Fitting a helical minibinder to a dinitrogenase iron-molybdenum cofactor protein

A surface rich in charges and amides poses an awkward chemical problem. Its side chains are already comfortable in water, so a binder that covers them has to replace the hydrogen bonds it displaces. The site on this target, a dinitrogenase iron-molybdenum cofactor protein from Enterobacterales (possibly just one domain of it), is such a surface, made mostly of loops with a little proline and leucine to one side.

The target sequence is: MITAIPVNDDRVANHFTKASHLVLVDERGVELSRTENPALGADCSGKRKLVDLLVQQQVSRVVVRNIGERMLGKLLGHQIAVYQTDCGRRLFTELCDPDTRVLTELNKPEQGTPVL

The starting binder, 75 residues long, is: HNLSPAERAERARLEEEYATQAQIAFKARQEAIREYREGGERAKDPAFQENYKRRYDELDARVEKYDRLASEASQ

A model of the two together, with the target as the first chain:
């Protein structure tokens, strides 16, 4: 099980698509890799490249503070589970500790943030 | 640039204050989202949509601002 967490430095980013990096962790929360977020480019294809990266790296779940309806729908369509935290600007390693985190599964695109 | 113990304590206090403000803004943003979703038929009204967009953008900018200030204080 590989989890992707959007980060700025080591802290969970406010927006999934605006984070500077993605950290991939195993089921124990050990960092497997850290990659620049392809969605940050000036290229309008950046969000597609982000989804392609997650699929290529066999990411099975993502943990976010905020995610829009369209991106949520794309991840769910690729069988990628999405969890939302309300814990704010925390170290990503704190989200991997099951004793202290509150995670809510988002399993319908409508549960993403309405972006108007 | 070496910080005195008093300066380090002040930075820690500022970081905590900014993190608290970011969390307040985050919760208010989630409330705006919930209120928009509970609008029923009003979700089709452009004025209702624009009010949500303005509230969301303002609160989201506050989250980003205080997240950044907390990070800067923690350095």
């Amino acid at each position: 099980m590989i989890t992707a967490i959007p980060v700025n430095d080591d802290r969970v980013a406010n927006h999934f698509t605006k984070a500077s990096h993605l950290v991939l962790v195993d089921e124990r929360g050990v960092e497997l890799s850290r990659t620049e977020n392809p969605a940050l480019g000036a290229d309008c294809s950046g969000k597609r490249k982000l989804v392609d990266l997650l699929v290529q790296q066999q990411v099975s779940r993502v943990v976010v503070r905020n995610i829009g309806e369209r991106m949520l729908g794309k991840l769910l369509g690729h069988q990628i589970a999405v969890y939302q935290t309300d814990c704010g600007r925390r170290l990503f390693t704190e989200l991997c500790d099951p004793d202290t985190r509150v995670l809510t599964e988002l399993n319908k695109p409508e549960q993403g943030t309405p972006v108007l | 640039h070496n910080l005195s113990p008093a300066e380090r304590a002040e930075r820690a206090r500022l970081e905590e204050e900014y993190a608290t403000q970011a969390q307040i803004a985050f919760k208010a943003r989630q409330e705006a989202i919930r209120e928009y979703r509970e609008g029923g038929e009003r979700a089709k009204d452009p004025a209702f949509q624009e009010n949500y967009k303005r509230r969301y953008d303002e609160l989201d900018a506050r989250v980003e601002k205080y997240d950044r200030l907390a990070s800067e204080a923690s350095q």

The binder meets the site with two helices. The first reaches target R89, D86, N66 and the stretch from Q111 to L116, and the second runs back past target L116, H15, N14 and R65. A script chooses the edits, and each variant is made from and compared with the incumbent, the best design at that point. Nothing here is measured: every structure and outcome is computed.

Is the A73L variant better than the incumbent, worse, or the same? Better, by prediction, and it becomes the incumbent. Neither alanine nor leucine holds a steady target contact at this spot on the second helix. Elsewhere, binder Q23 shifts its hydrogen bond from the backbone of target D86 to the side chain, and binder Y52 loses its bond to the backbone of target P114. The contacts do not explain the gain.

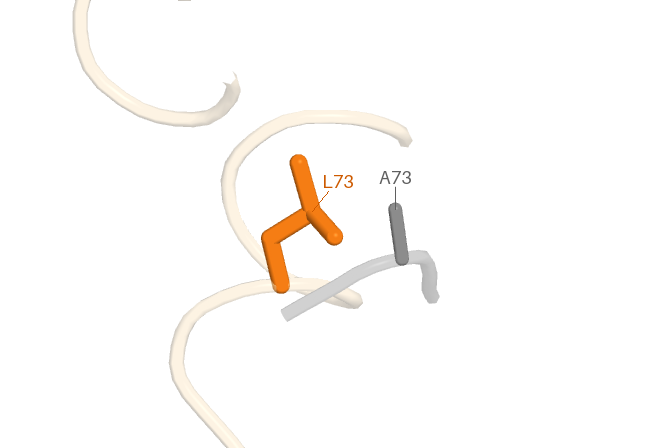
A73L, with no target residue near enough to draw; close-ups show the old side chain in gray, the new one in orange and target residues in blue. Only one of the repeated predictions is pictured each time, with dashes for its possible hydrogen bonds; the text follows the consensus of the predictions, so the two can differ.

Where does V63I with D67Y rank against the incumbent? Far below it in the prediction. On the second helix, V63 rests against target N14 and D67 forms a salt bridge with target R65. The variant cannot be placed reliably on the target, so its contacts are unknown. Losing a charge partner and adding bulk are both plausible causes.

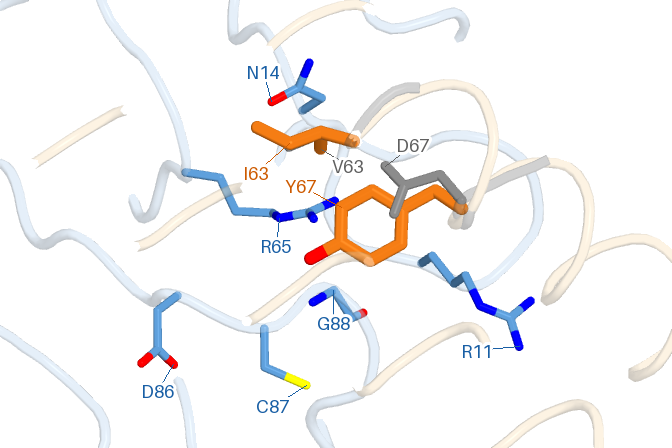
V63I and D67Y, laid onto the earlier design's pose, near target R11, N14 and R65.

Does Y36F with Y52L reduce affinity for the target? No, predicted affinity stays about level, and the incumbent remains. On the first helix, F36 lies against target P114 and L116 just as the tyrosine does, which suggests the hydroxyl is dispensable. L52 gives up the tyrosine's contact with target L116, but binder Y56 now reaches that leucine and may compensate.

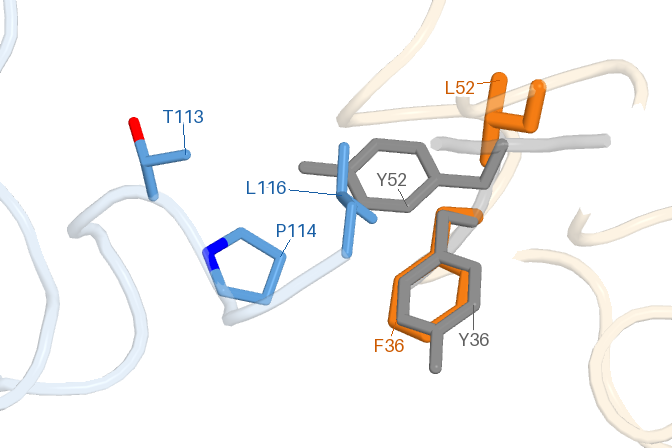
Y36F and Y52L beside target T113, P114 and L116.

Does F26W with V63M enhance affinity? No, the computed affinity is diminished. F26, midway along the first helix, nestles against target R65, Q84 and D86. Tryptophan trades that spread for a hydrogen bond to target N66, while binder Y56 loses its own bond there. M63 only grazes target N14, which valine sits against. Either larger side chain may spoil the fit.

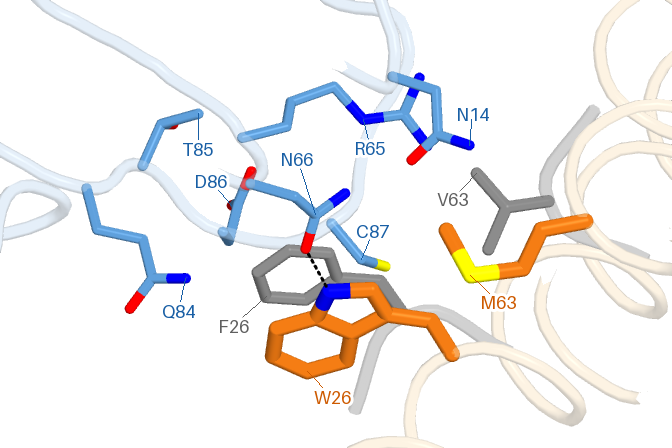
F26W and V63M among target N14, R65, N66, Q84 and D86.

For someone deciding what to order, is S74R a better or worse prospect? Worse; binding is expected to drop. Near the binder's C-terminus, S74 hydrogen-bonds to target R11. Arginine finds a salt bridge with target D10 but also brings positive charge close to target R11 and R90. The repulsion probably outweighs the new pairing.

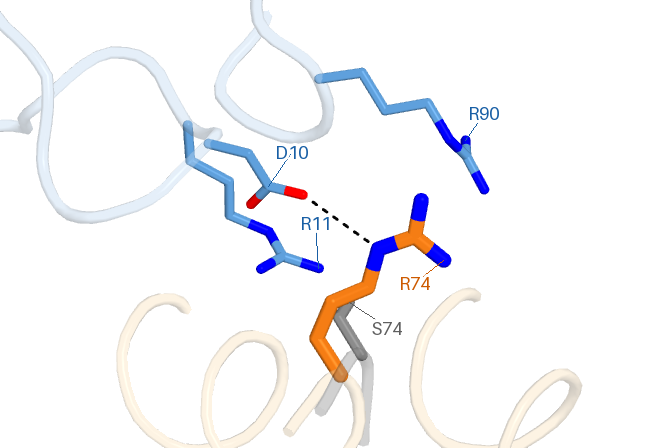
S74R near target D10, R11 and R90.

Do R29Q and Y52F together make the binder better, worse, or no different? The prediction is better, and both edits go forward. R29 hydrogen-bonds to target N14 and leans on N66, whereas Q29 bonds directly to N66. Binder Q30 and F26 also engage that asparagine now. An amide can both donate and accept hydrogen bonds, making it a natural partner for another amide. F52, meanwhile, adds target P114 to its contact with L116, a good match for a nonpolar ring. Neither edit can claim the gain alone.

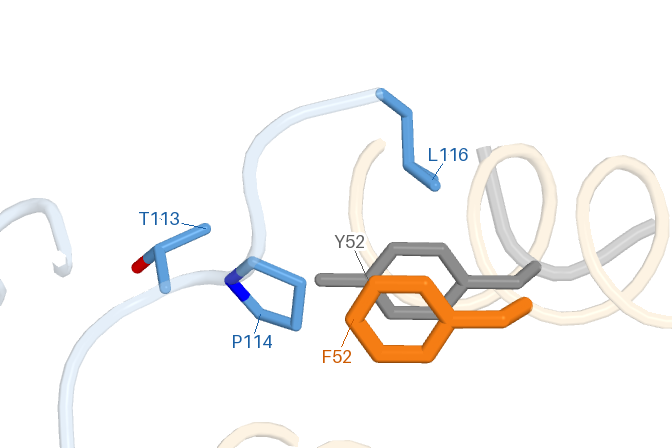
Y52F beside target T113, P114 and L116.

How does E16D with Q30W rank? It is predicted to fall far below the incumbent. E16 only brushes target R89 and R90, and the shorter aspartate has no lasting contact. Q30 hydrogen-bonds to target N66 and Q84, while tryptophan lies across Q84, T85 and D86 without those bonds. Binder Q23 also loses hold of target D86. The added surface seems a poor exchange for the polar pairings.

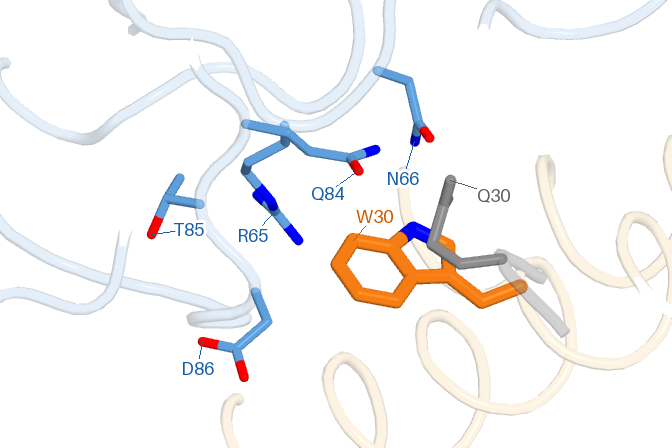
Q30W among target N66, Q84, T85 and D86.

Does Y36R with R37Y cost affinity? Yes, a great deal in the model. Late in the first helix, Y36 covers target P114, while R37 forms a salt bridge with target E69 and hydrogen-bonds to the backbone of E110 and G112. After the swap, R36 takes over the salt bridge and Y37 rests against target K108, E110 and Q111. The backbone bonds and both residues' contact with the proline are gone, so keeping the charge pair is apparently not enough.

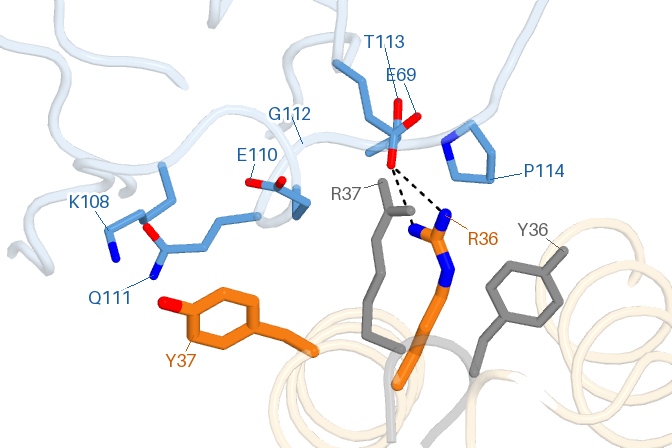
Y36R and R37Y near target E69, E110, Q111, G112 and P114.

Is affinity enhanced by E15Y with K44N? Yes, by prediction, and the pair joins the incumbent. Early in the first helix, E15 forms a salt bridge with target R11. Tyrosine hydrogen-bonds to R11 instead and lies against target R89, while binder D67 picks up a salt bridge with R11. An aromatic ring with a hydroxyl suits an arginine-rich patch. Position 44, in the binder's loop, stays clear of the target in both forms, though an indirect contribution cannot be excluded.

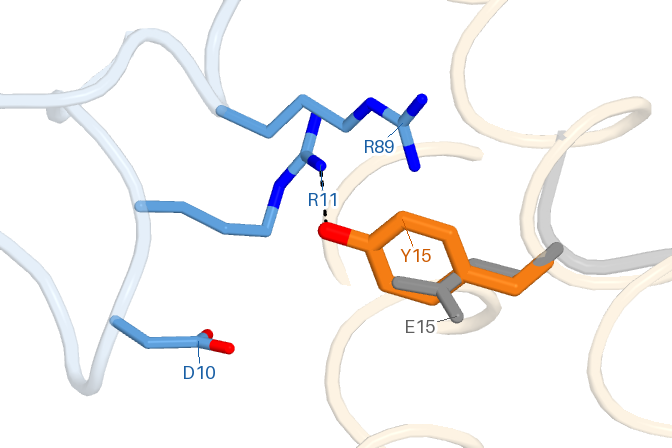
E15Y near target D10, R11 and R89.

Would Q23E with F26I be a better or worse one to order? Far worse, going by predicted binding. Q23 hydrogen-bonds to target D86, and glutamate puts a negative charge beside that acid. The salt bridge from binder K27 to D86 disappears too. I26 keeps the ring's contacts with target R65 and D86 but loses N66 and Q84. Repulsion and reduced coverage may both contribute.

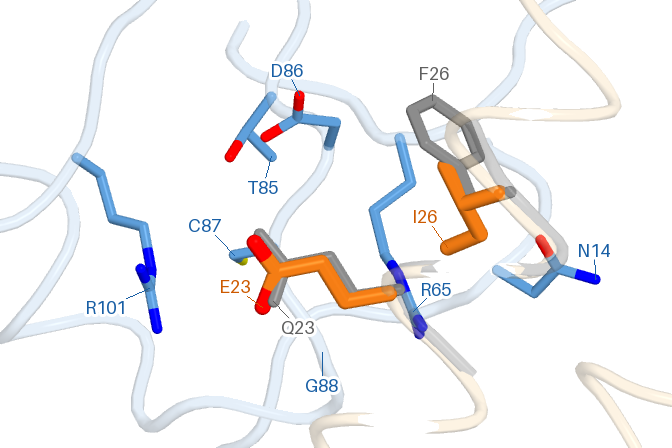
Q23E and F26I near target R65, D86 and C87.

Is Q30N with Y56Q an improvement, a setback, or neither? A large predicted setback. N30, one carbon shorter than glutamine, keeps the hydrogen bond to target Q84 but misses N66. On the second helix, Y56 bonds to target N66 and T113, whereas Q56 makes no stable contact. Both edits withdraw a partner from the same asparagine, a likely reason for the drop.

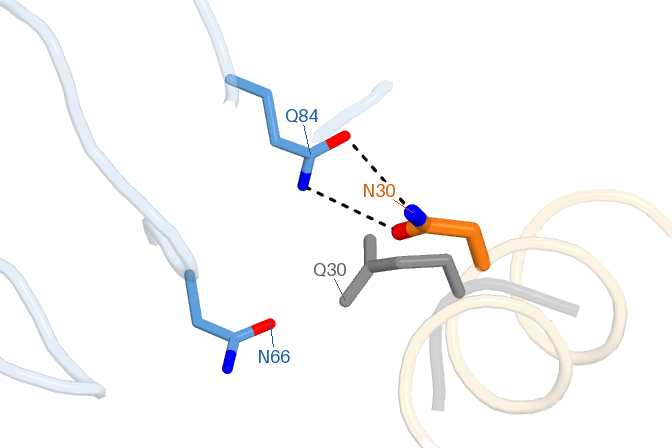
Q30N beside target N66 and Q84.

Where does Q30G with V63H stand? Far below the incumbent, as computed. Glycine has no side chain to bond with target N66 and Q84, and it tends to loosen a helix. H63 keeps valine's contact with target N14 and adds hydrogen bonds to N14 and R65. Whatever those bonds are worth, they do not rescue the pair.

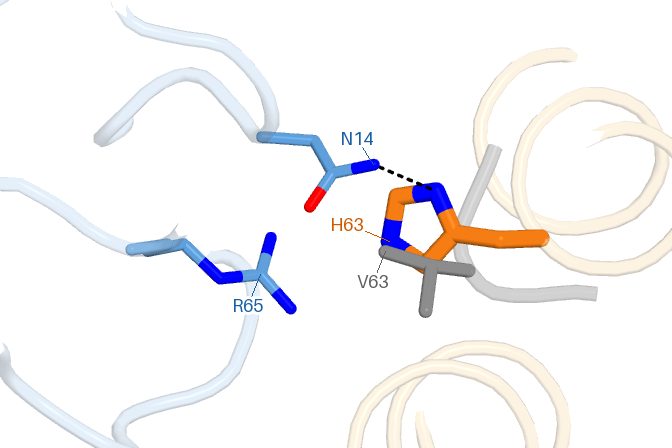
V63H beside target N14 and R65.

Does F26L lower affinity? Yes, the model has it falling sharply. Like isoleucine, leucine touches target R65 and D86 but lets go of N66 and Q84. Binder Q23 and K27 also lose their polar bonds to D86. This single edit isolates the position: being hydrophobic is not sufficient, and the broad, flat ring probably helps seat its neighbors.

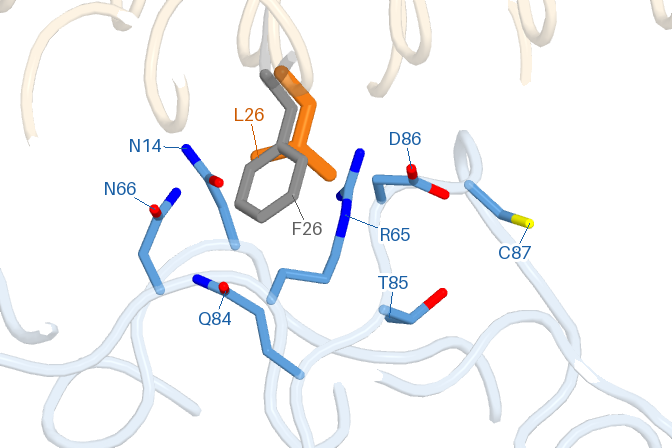
F26L among target R65, N66, Q84 and D86.

Does Q30K with S71D show enhanced affinity? No, predicted affinity is greatly diminished. Lysine, which can only donate hydrogen bonds, skims target Q84 and replaces none of glutamine's bonds to N66 and Q84. Late in the second helix, serine and aspartate alike are only in glancing contact with the target, though binder D67 loses its salt bridge to target R11. Suspicion again falls on position 30, without proof.

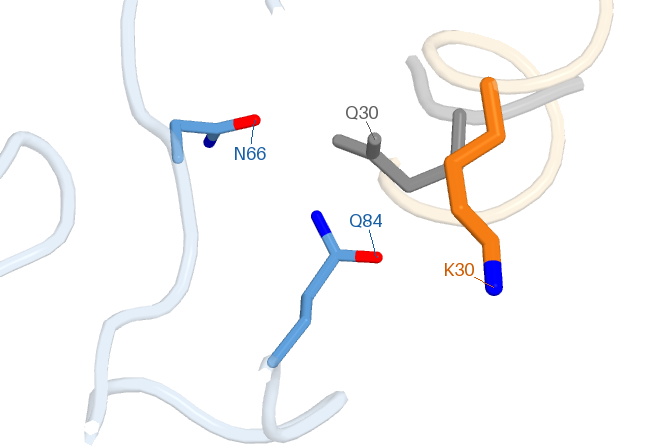
Q30K beside target N66 and Q84.

If the choice is between ordering the incumbent and R37M with E64D, which should bind better? The incumbent, by a wide predicted margin. Methionine keeps arginine's contact with target P114 but cannot supply the salt bridge to E69 or the backbone bonds to E110 and G112. On the second helix, D64 preserves glutamate's hydrogen bond to target N14 but no longer rests against it. The larger chemical loss appears to be at position 37.

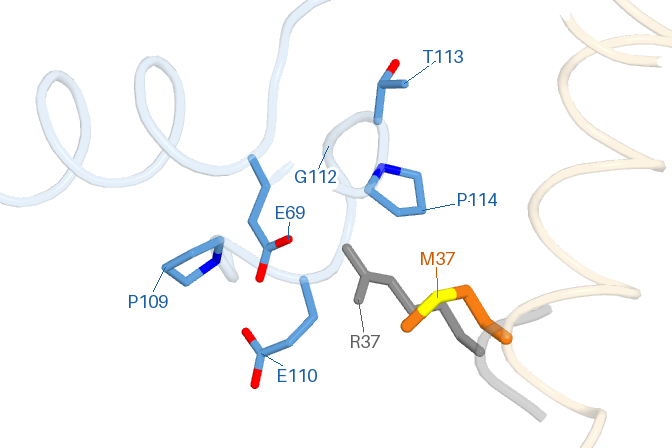
R37M near target E69, E110, G112 and P114.

Is A19S with A22P better, worse, or much the same? Much worse, the prediction says. These first-helix alanines have only faint contact with the target, near R11 and R65. Serine loses even that, and proline still grazes R65. Proline interrupts a helix's backbone hydrogen bonds, and a distortion could explain why binder E16 releases target R89 and binder Q23 releases target D86.

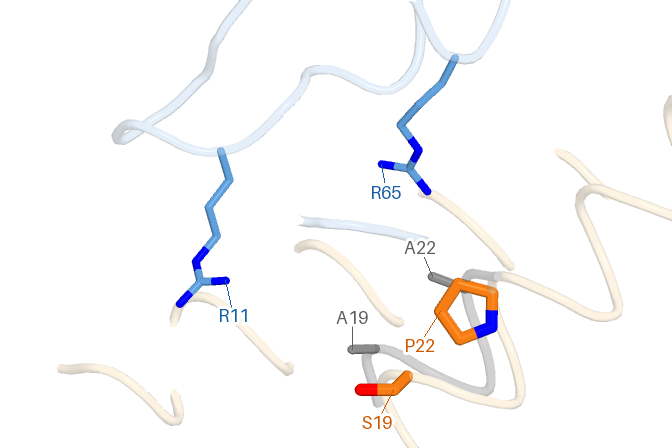
A19S and A22P near target R11 and R65.

How should K27R be ranked? About level in predicted binding, so lysine stays. Both side chains reach from the first helix to lie against target D86 and form a salt bridge with it. A long, positively charged side chain seems to serve in either form.

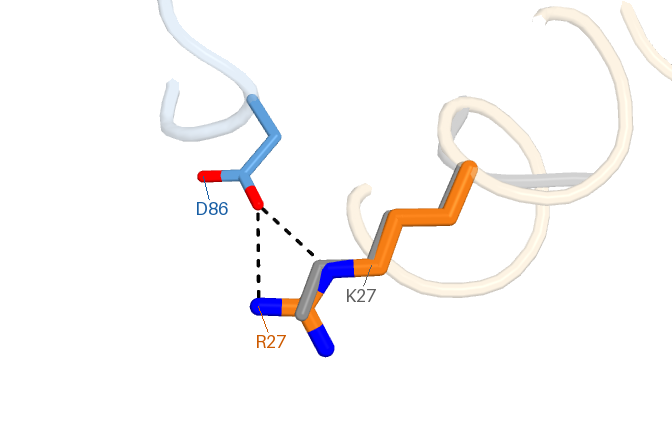
K27R beside target D86.

Does F26H with K27A weaken binding? Yes, it is modelled as weaker. Histidine retains the contacts with target Q84 and D86 and hydrogen-bonds to N66 and the backbone of R65. However, binder Q29 and Y56 lose their bonds to N66, so the new ring may simply displace existing partners. Alanine also removes the salt bridge to target D86, and the two effects cannot be separated.

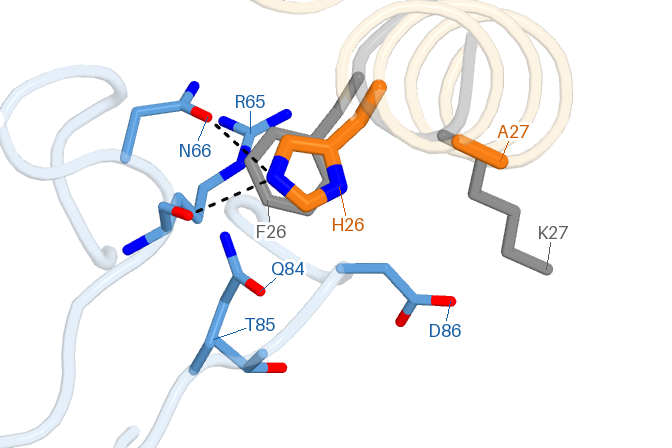
F26H and K27A among target R65, N66, Q84 and D86.

Does F26Y with E64Q raise affinity? No, the computed value falls a long way. Tyrosine touches target R65 and D86 but loses N66 and Q84, perhaps because its hydroxyl forces the ring to shift. Q64 abandons glutamate's hydrogen bond to target N14 and only skirts N8 and K18. Both edits look conservative, and either could be responsible.

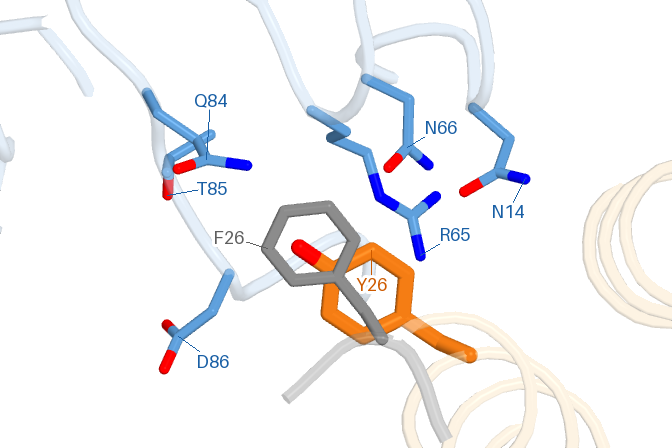
F26Y among target R65, N66, Q84 and D86.

The best design overall carries A73L, R29Q, Y52F, E15Y and K44N. It is predicted to bind far better than the starting binder, with a confidently modelled interface.

Its sequence is: HNLSPAERAERARLYEEYATQAQIAFKAQQEAIREYREGGERANDPAFQENFKRRYDELDARVEKYDRLASELSQ

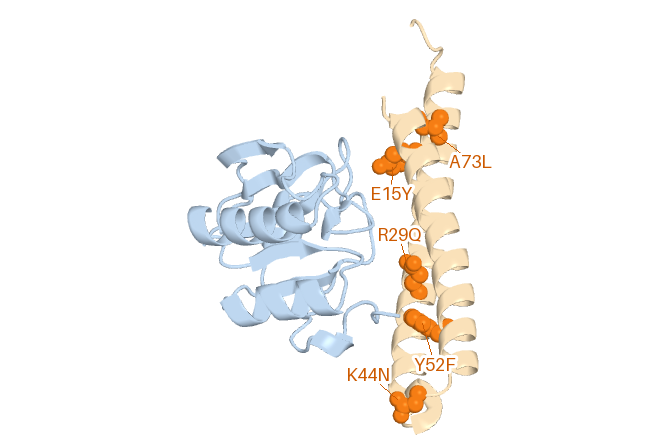
The final complex, with the target in pale blue, the binder in pale orange and the side chains that differ from the start as orange spheres.

What the predictions favor at the center of this site is a phenylalanine surrounded by well-placed polar groups. Binder F26 spans target R65, N66, Q84 and D86, and every variant that replaces it does worse, though only leucine is tested alone. Binder Q29, Q30 and Y56 hydrogen-bond to target N66. Every variant lacking Q30 loses its bond there and fares far worse, always with a second edit present. Target D86 is best served by a neutral amide at binder position 23 and lysine or arginine at 27.

On one flank, the models favor binder R37, which reaches both target E69 and the nearby backbone, with nonpolar surface at binder 33, 36 and 52 facing target P114 and L116. On the other, they favor binder Y15 and the acids E16 and D67 against target R11, R65 and R89. In between, binder D60, E64 and a compact V63 meet target N14 and H15.

The predictions argue against placing like charges beside target D86 or the arginine cluster, putting proline in the first helix, and giving up established hydrogen bonds for extra bulk or a shorter side chain.